# Minibinder design review: pantoate kinase

The target is pantoate kinase from Thermoproteaceae.

Target sequence: MSRRLFIPHHVTGFWVPVYTDNPITTGSLGVGVLVGGAVASYVPGGVWYNDTPLEGGLGVRISSQFPLGYGYAASAVVSIAKAVGELGLSREAFAKAHVEEVSRRTGLGDVLAIYTGGCLVVRVRPGAPGVGEAYSLPCPAVYVVTLDLARVDTGVVLQTRHEALVKAGGEAYRAFMKNPSFQTFLHLAAEFSRRVGFLDERLEALERHRGVLGLFVKKGVAAVFVEREWALDVARIAERLGRVHLEPLRELRVAWI

Starting binder: MSEREVAEKTVKEYPNGSEEQVEKALMFIEDLKLAGKIPKNPSDEEVRKAVKLLFKLNGEKLK

This is the structural model for those sequences.
Amino acid sequence: MSRRLFIPHHVTGFWVPVYTDNPITTGSLGVGVLVGGAVASYVPGGVWYNDTPLEGGLGVRISSQFPLGYGYAASAVVSIAKAVGELGLSREAFAKAHVEEVSRRTGLGDVLAIYTGGCLVVRVRPGAPGVGEAYSLPCPAVYVVTLDLARVDTGVVLQTRHEALVKAGGEAYRAFMKNPSFQTFLHLAAEFSRRVGFLDERLEALERHRGVLGLFVKKGVAAVFVEREWALDVARIAERLGRVHLEPLRELRVAWI
Amino acid sequence: MSEREVAEKTVKEYPNGSEEQVEKALMFIEDLKLAGKIPKNPSDEEVRKAVKLLFKLNGEKLK
């Protein structure tokens, strides 16, 4: 009978970091998709993500098919679950989750995107919910096949790739805003992943497969967007490279269930 | 049984099974029909196998 919270995951296609002196105004501009998601159950025994204990305190157990540390914004999911458990489902909780993510160097824009909800989330002002701004565009009725490539430390990426992220991300963001659409998003995300050095040569066959609209790589996650009738075939090919997740694109929001 | 009922029962065999996963399974079943991978009126066993395929692809293990 405990309450359960549904929390979407987020995969950013491209972003540009925006650092300020204040974690509340620190964030990113960029575009990503919501996928998933996770279910948080508020029970005693500390904070858990699947079978992994993360910390003590007032308890929440988070169940998700997506692994922590790859690029699915699982850290933001954890931060949101903890903050909502403390403060209730409120903008204040999401703002606290955002500050935790910035302070721990685990993300910049994921909490704002998840807070906003929808499908294709466009972040237009950096910052925590209440300060940052984002909106959602609709997604086509397609699948995303995601592929777990590697664990990748977000803090390391943000530190070691900062110049590339600012330059490539800024260019992608400005180009997107001239013609905002899902098709533009896929094109720019693919280019961004090439320029930042996220691409994996093993993905070439998937990129050319019938029914594939496009793909990009964010850190250790490949996201392959595919027409409904080809989704299983593409997933079968992708699973030769690692663990896959077959997800329909749809409207997703944080909500009690 | 209806497709929803079969999907619900099959999802419950997984430790992390949820209503969210039932909805994804039902969408996947419809898309398998669209692709001609299963009949438009699948048997209960065909529905069950489709749900298990989705969970297997997503790396989920039985209870």

All structures and effects on binding described here are computed predictions, not measurements.

## The third helix and central aspartate

The first design pairs p.Leu57Val with p.Asn58Leu in the binder's third helix. Predicted affinity falls sharply. Leu57 originally rests on target Val244, while Asn58 touches target Gln65 and His245 and hydrogen-bonds to the Leu246 backbone, which a leucine side chain cannot do. The variant has no reliable placement, so the starting binder remains the template for further swaps.

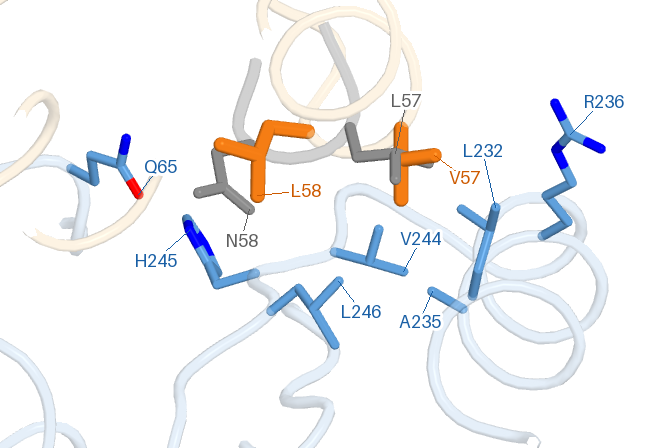
The swaps p.Leu57Val and p.Asn58Leu, with old side chains gray, new ones orange, and target residues including Gln65, Val244 and Leu246 blue. The close-ups each come from a single predicted structure, whose polar contacts are dashed; a bond that most other predictions lack is treated as absent in the text.

What p.Asp31Glu does to predicted binding is weaken it greatly. From the second helix, Asp31 hydrogen-bonds to target Tyr143 and forms a salt bridge with Arg228. Glutamate keeps the charge, yet yields no dependable complex, suggesting that its extra length fits poorly.

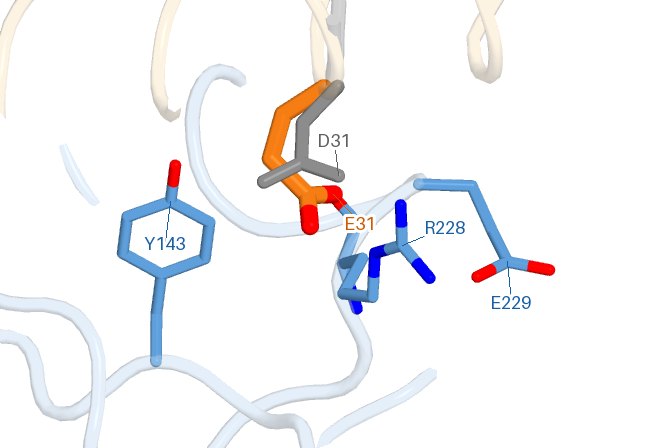
The p.Asp31Glu variant laid onto the template's pose, beside target Tyr143 and Arg228.

With p.Asn58Ile and p.Gly59Arg, the modelled interaction suffers badly. Asn58 loses its polar amide, and loop residue Gly59, which only grazes target Arg243, takes on bulk and a like charge. Either could explain why the variant cannot be placed convincingly.

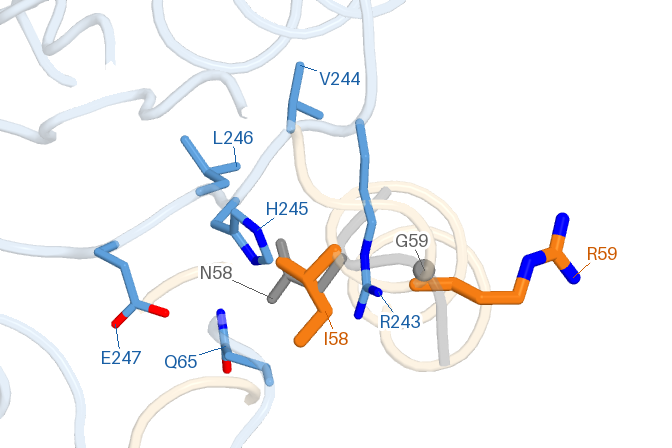
The swaps p.Asn58Ile and p.Gly59Arg laid onto the template's pose, near target Arg243 and Leu246.

## Salt bridges and neighbouring hydrophobic contacts

The next design carries p.Lys24Tyr and p.Lys37Tyr. Predicted affinity worsens. Tyr24 lies against target Pro248 and hydrogen-bonds to Arg250, while Tyr37 meets target Leu232 and hydrogen-bonds to Asp233. These contacts apparently fail to repay the loss of the lysines' salt bridges to target Glu247 and Asp233.

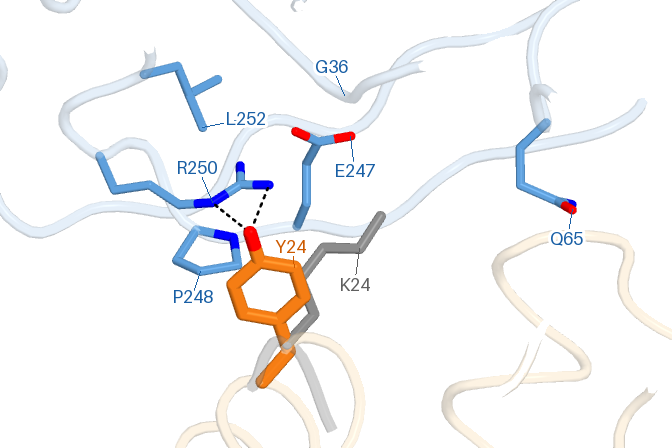
The swap p.Lys24Tyr beside target Glu247, Pro248 and Arg250.

The swap p.Glu20Ile leaves predicted binding about as it is. Isoleucine gives up a salt bridge to target Arg250, keeps contact with target Phe6 and reaches Ile257. Nonpolar packing seems to offset the lost charge pair, and the template stays unchanged.

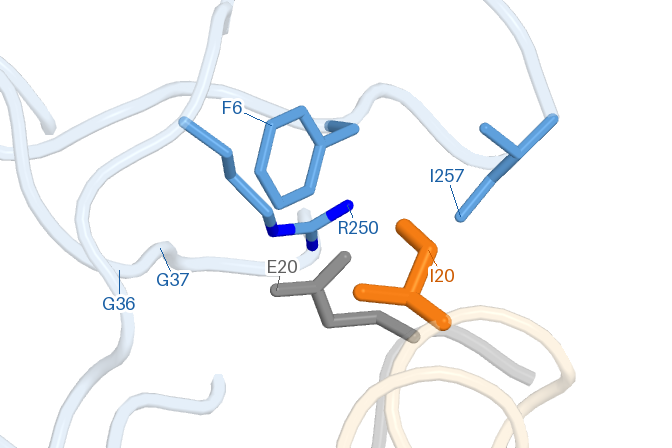
The swap p.Glu20Ile among target Phe6, Arg250 and Ile257.

The computed interaction with the p.Met27Asp and p.Leu57Tyr variant is essentially unaffected. Asp27 loses methionine's contacts with target Pro248 and Arg250. The larger Tyr57 keeps target Val244, adds Leu232, Ala235 and Leu246, and hydrogen-bonds to Glu239. A loss and a gain may cancel, and neither swap is kept.

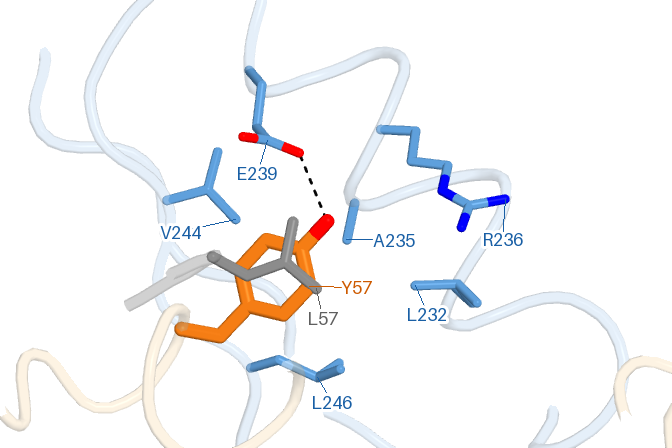
The swap p.Leu57Tyr among target Leu232, Glu239, Val244 and Leu246.

Another design combines p.Leu34Glu and p.Lys37Arg. Predicted affinity is roughly maintained. Leu34 leans on target Arg228, whereas Glu34 finds no lasting partner despite its complementary charge. Arg37 preserves the salt bridge to target Asp233 and adds a hydrogen bond to the Glu229 backbone. The template stands.

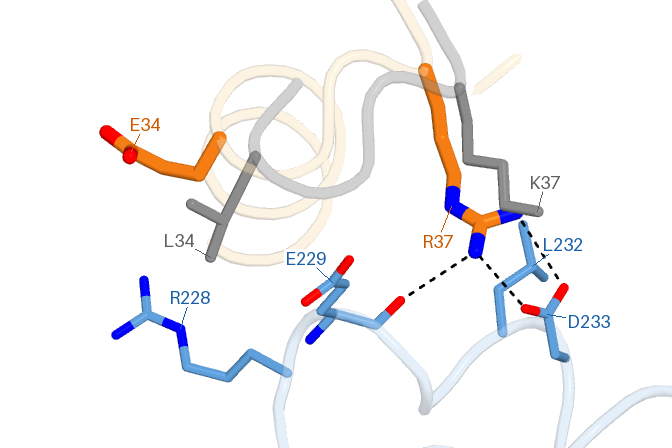
The swaps p.Leu34Glu and p.Lys37Arg near target Arg228, Glu229 and Asp233.

## Asn58 and the contacts around target Leu232

Together, p.Lys37Leu and p.Asn58Leu weaken predicted binding severely. The leucine side chains can supply neither the salt bridge to target Asp233 nor the hydrogen bond to the Leu246 backbone, and no credible bound arrangement emerges.

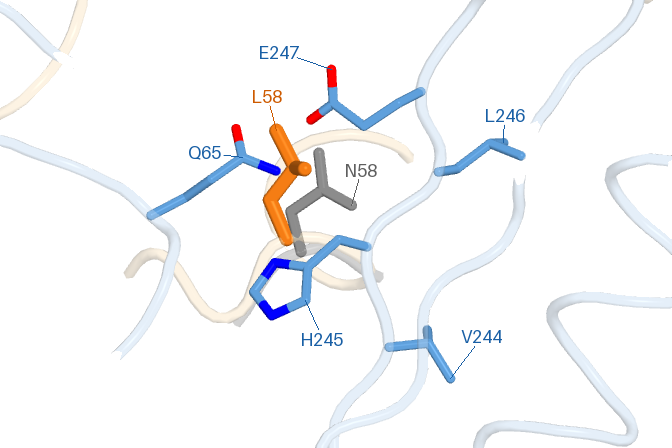
The swap p.Asn58Leu laid onto the template's pose, near target Gln65, His245 and Leu246.

With p.Leu32Ala and p.Asn58Leu, the modelled interaction suffers heavily. Alanine shortens a side chain that touches target Leu232, and the binder's position again becomes uncertain. Every design replacing Asn58 shares this result, which suggests that its amide matters, although it is never swapped alone.

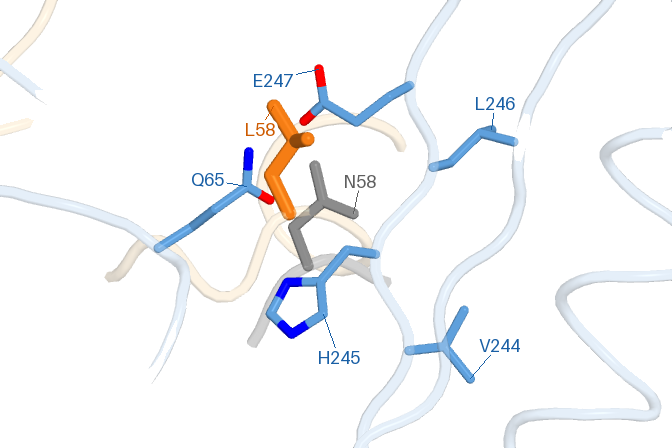
The swap p.Asn58Leu beside target Gln65 and the stretch from Val244 to Glu247.

## Around target Pro248 and Arg250

The next design carries p.Met27Asp alone. Predicted affinity drops. Methionine covers target Pro248 and Arg250, while the short, charged aspartate only brushes Tyr143 and Arg228. Lost packing is the likely cost, which implies that Tyr57 compensates in the earlier pairing.

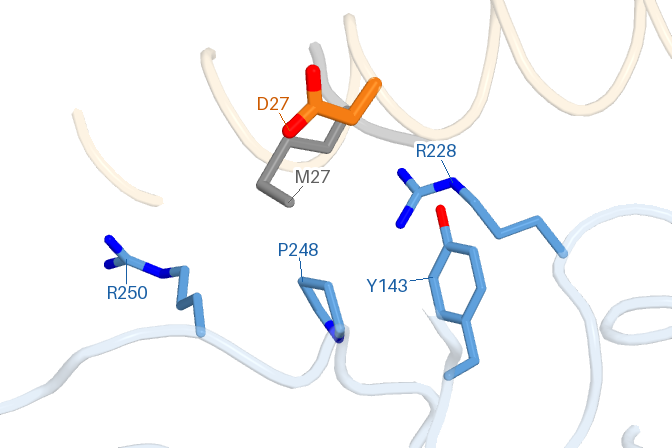
The swap p.Met27Asp among target Tyr143, Arg228, Pro248 and Arg250.

What p.Glu20Gln and p.Leu54Met do to predicted binding is strengthen it. Gln20 stays against target Phe6 and replaces the Arg250 salt bridge with a hydrogen bond. Met54 loses leucine's contact with target Leu246, but binder Leu57 now packs there and adds a hydrogen bond between the backbones. Binder Lys56 also pairs with target Glu239. Neither swap can be credited alone, and both enter the template.

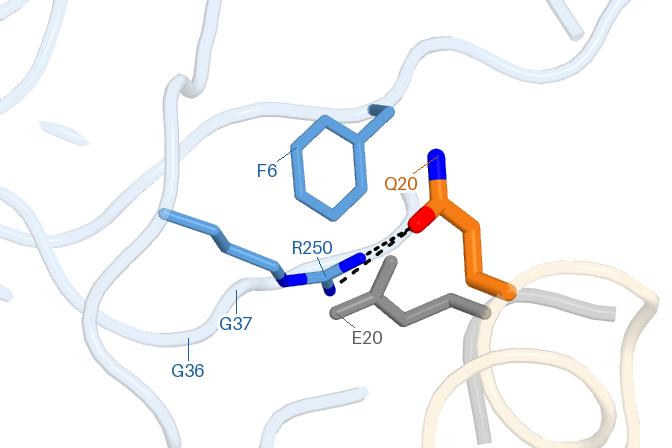
The swap p.Glu20Gln beside target Phe6 and Arg250.

## The loop before the second helix

The computed interaction between the target and the p.Gly17Pro variant benefits. Gly17 has no persistent contact, whereas the Pro17 backbone hydrogen-bonds to target Arg4. Proline restricts backbone motion and may hold the loop in a suitable shape for that bond. It joins the template.

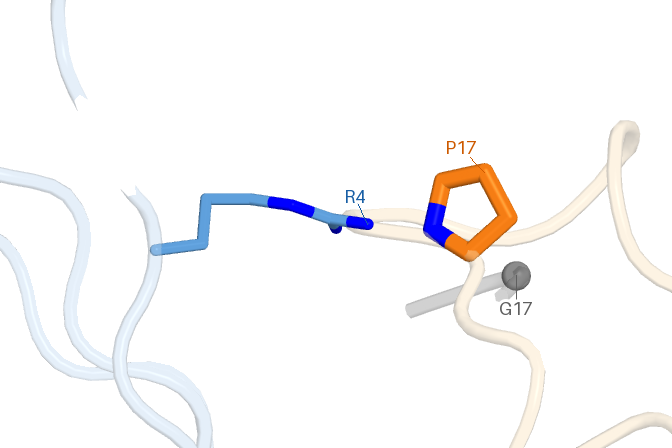
The swap p.Gly17Pro beside target Arg4.

In the same loop, a design combines p.Asn16Trp and p.Ser18Tyr. Predicted affinity falls steeply. Asn16 touches target Val39, but Trp16 sits on target Ser63, and Tyr18, like serine, hardly reaches the target. The hydrogen bonds from binder Pro17 to target Arg4 and binder Asn58 to target Gln65 disappear. The added bulk may shift the loop, and both swaps are dropped.

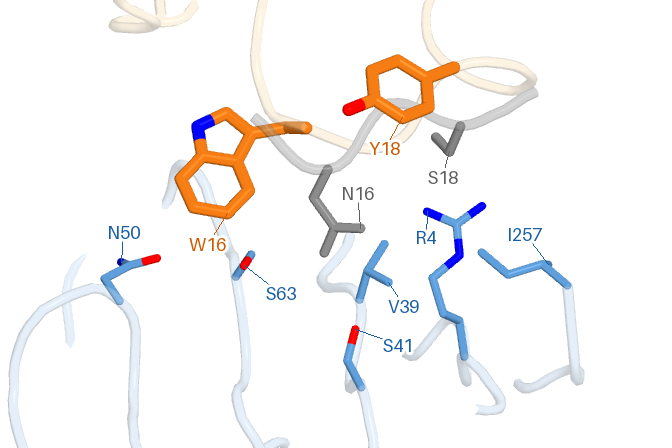
The swaps p.Asn16Trp and p.Ser18Tyr near target Arg4, Val39 and Ser63.

## Along the target strand from Leu246 to Pro248

Together, p.Lys24Leu and p.Met27Asp leave predicted binding much as it is. Leu24 retains packing against target Pro248 and Arg250, losing the Glu247 salt bridge but also a positive charge close to Arg250. That relief may offset Asp27's lost contact with target Pro248. Neither swap is carried forward.

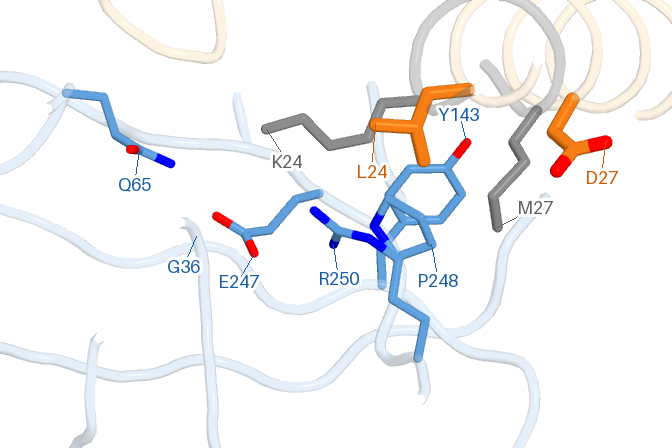
The swaps p.Lys24Leu and p.Met27Asp near target Tyr143, Glu247, Pro248 and Arg250.

With p.Met27Ile and p.Met54Leu, the modelled interaction benefits. Branched Ile27 keeps a nonpolar contact with target Pro248, and the restored Leu54 regains Leu246. Binder Gln20 gains a backbone hydrogen bond to target Arg250, and binder Lys24 bonds to target Gln65, though Leu57 loses its backbone bond. The swaps' contributions cannot be separated, and both are kept.

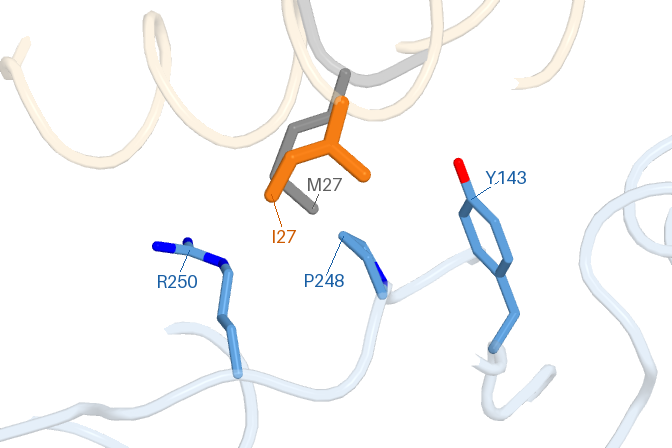
The swap p.Met27Ile among target Tyr143, Pro248 and Arg250.

## The whole interface

The best design carries p.Gly17Pro, p.Glu20Gln and p.Met27Ile. It is predicted to bind far better than the start, with a confidently modelled interface.

Final binder: MSEREVAEKTVKEYPNPSEQQVEKALIFIEDLKLAGKIPKNPSDEEVRKAVKLLFKLNGEKLK

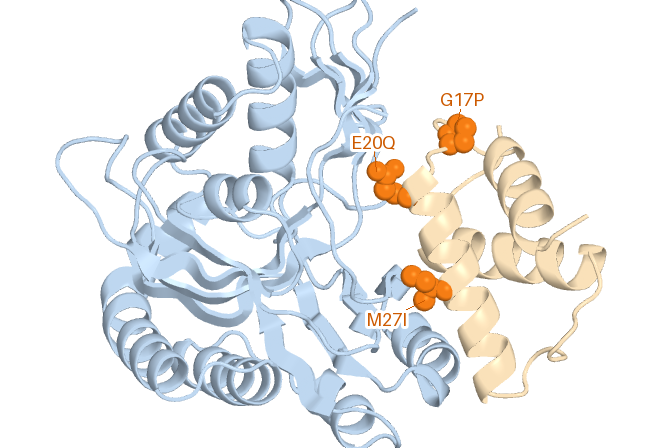
The final complex, with the target pale blue, the binder pale orange and side chains that differ from the start as orange spheres.

The predictions favor two short polar anchors on the binder: Asp31 against target Tyr143 and Arg228, and probably Asn58 against the target's Leu246 backbone. Around them they favor nonpolar packing, with binder Ile27 on target Pro248, Phe28 and Leu54 on target Leu246, and Leu53 on target Leu232.

Toward the edges, they favor proline at binder position 17 and accept lysine or arginine at 37, facing target Asp233. Position 20 tolerates several side chains that reach target Phe6, with glutamine in the best design.

They argue against lengthening Asp31 or placing aspartate at 27 without compensation. On the evidence of paired swaps only, they also disfavor hydrophobic replacements for Asn58, tyrosines at 24 and 37, and large aromatics at loop positions 16 and 18.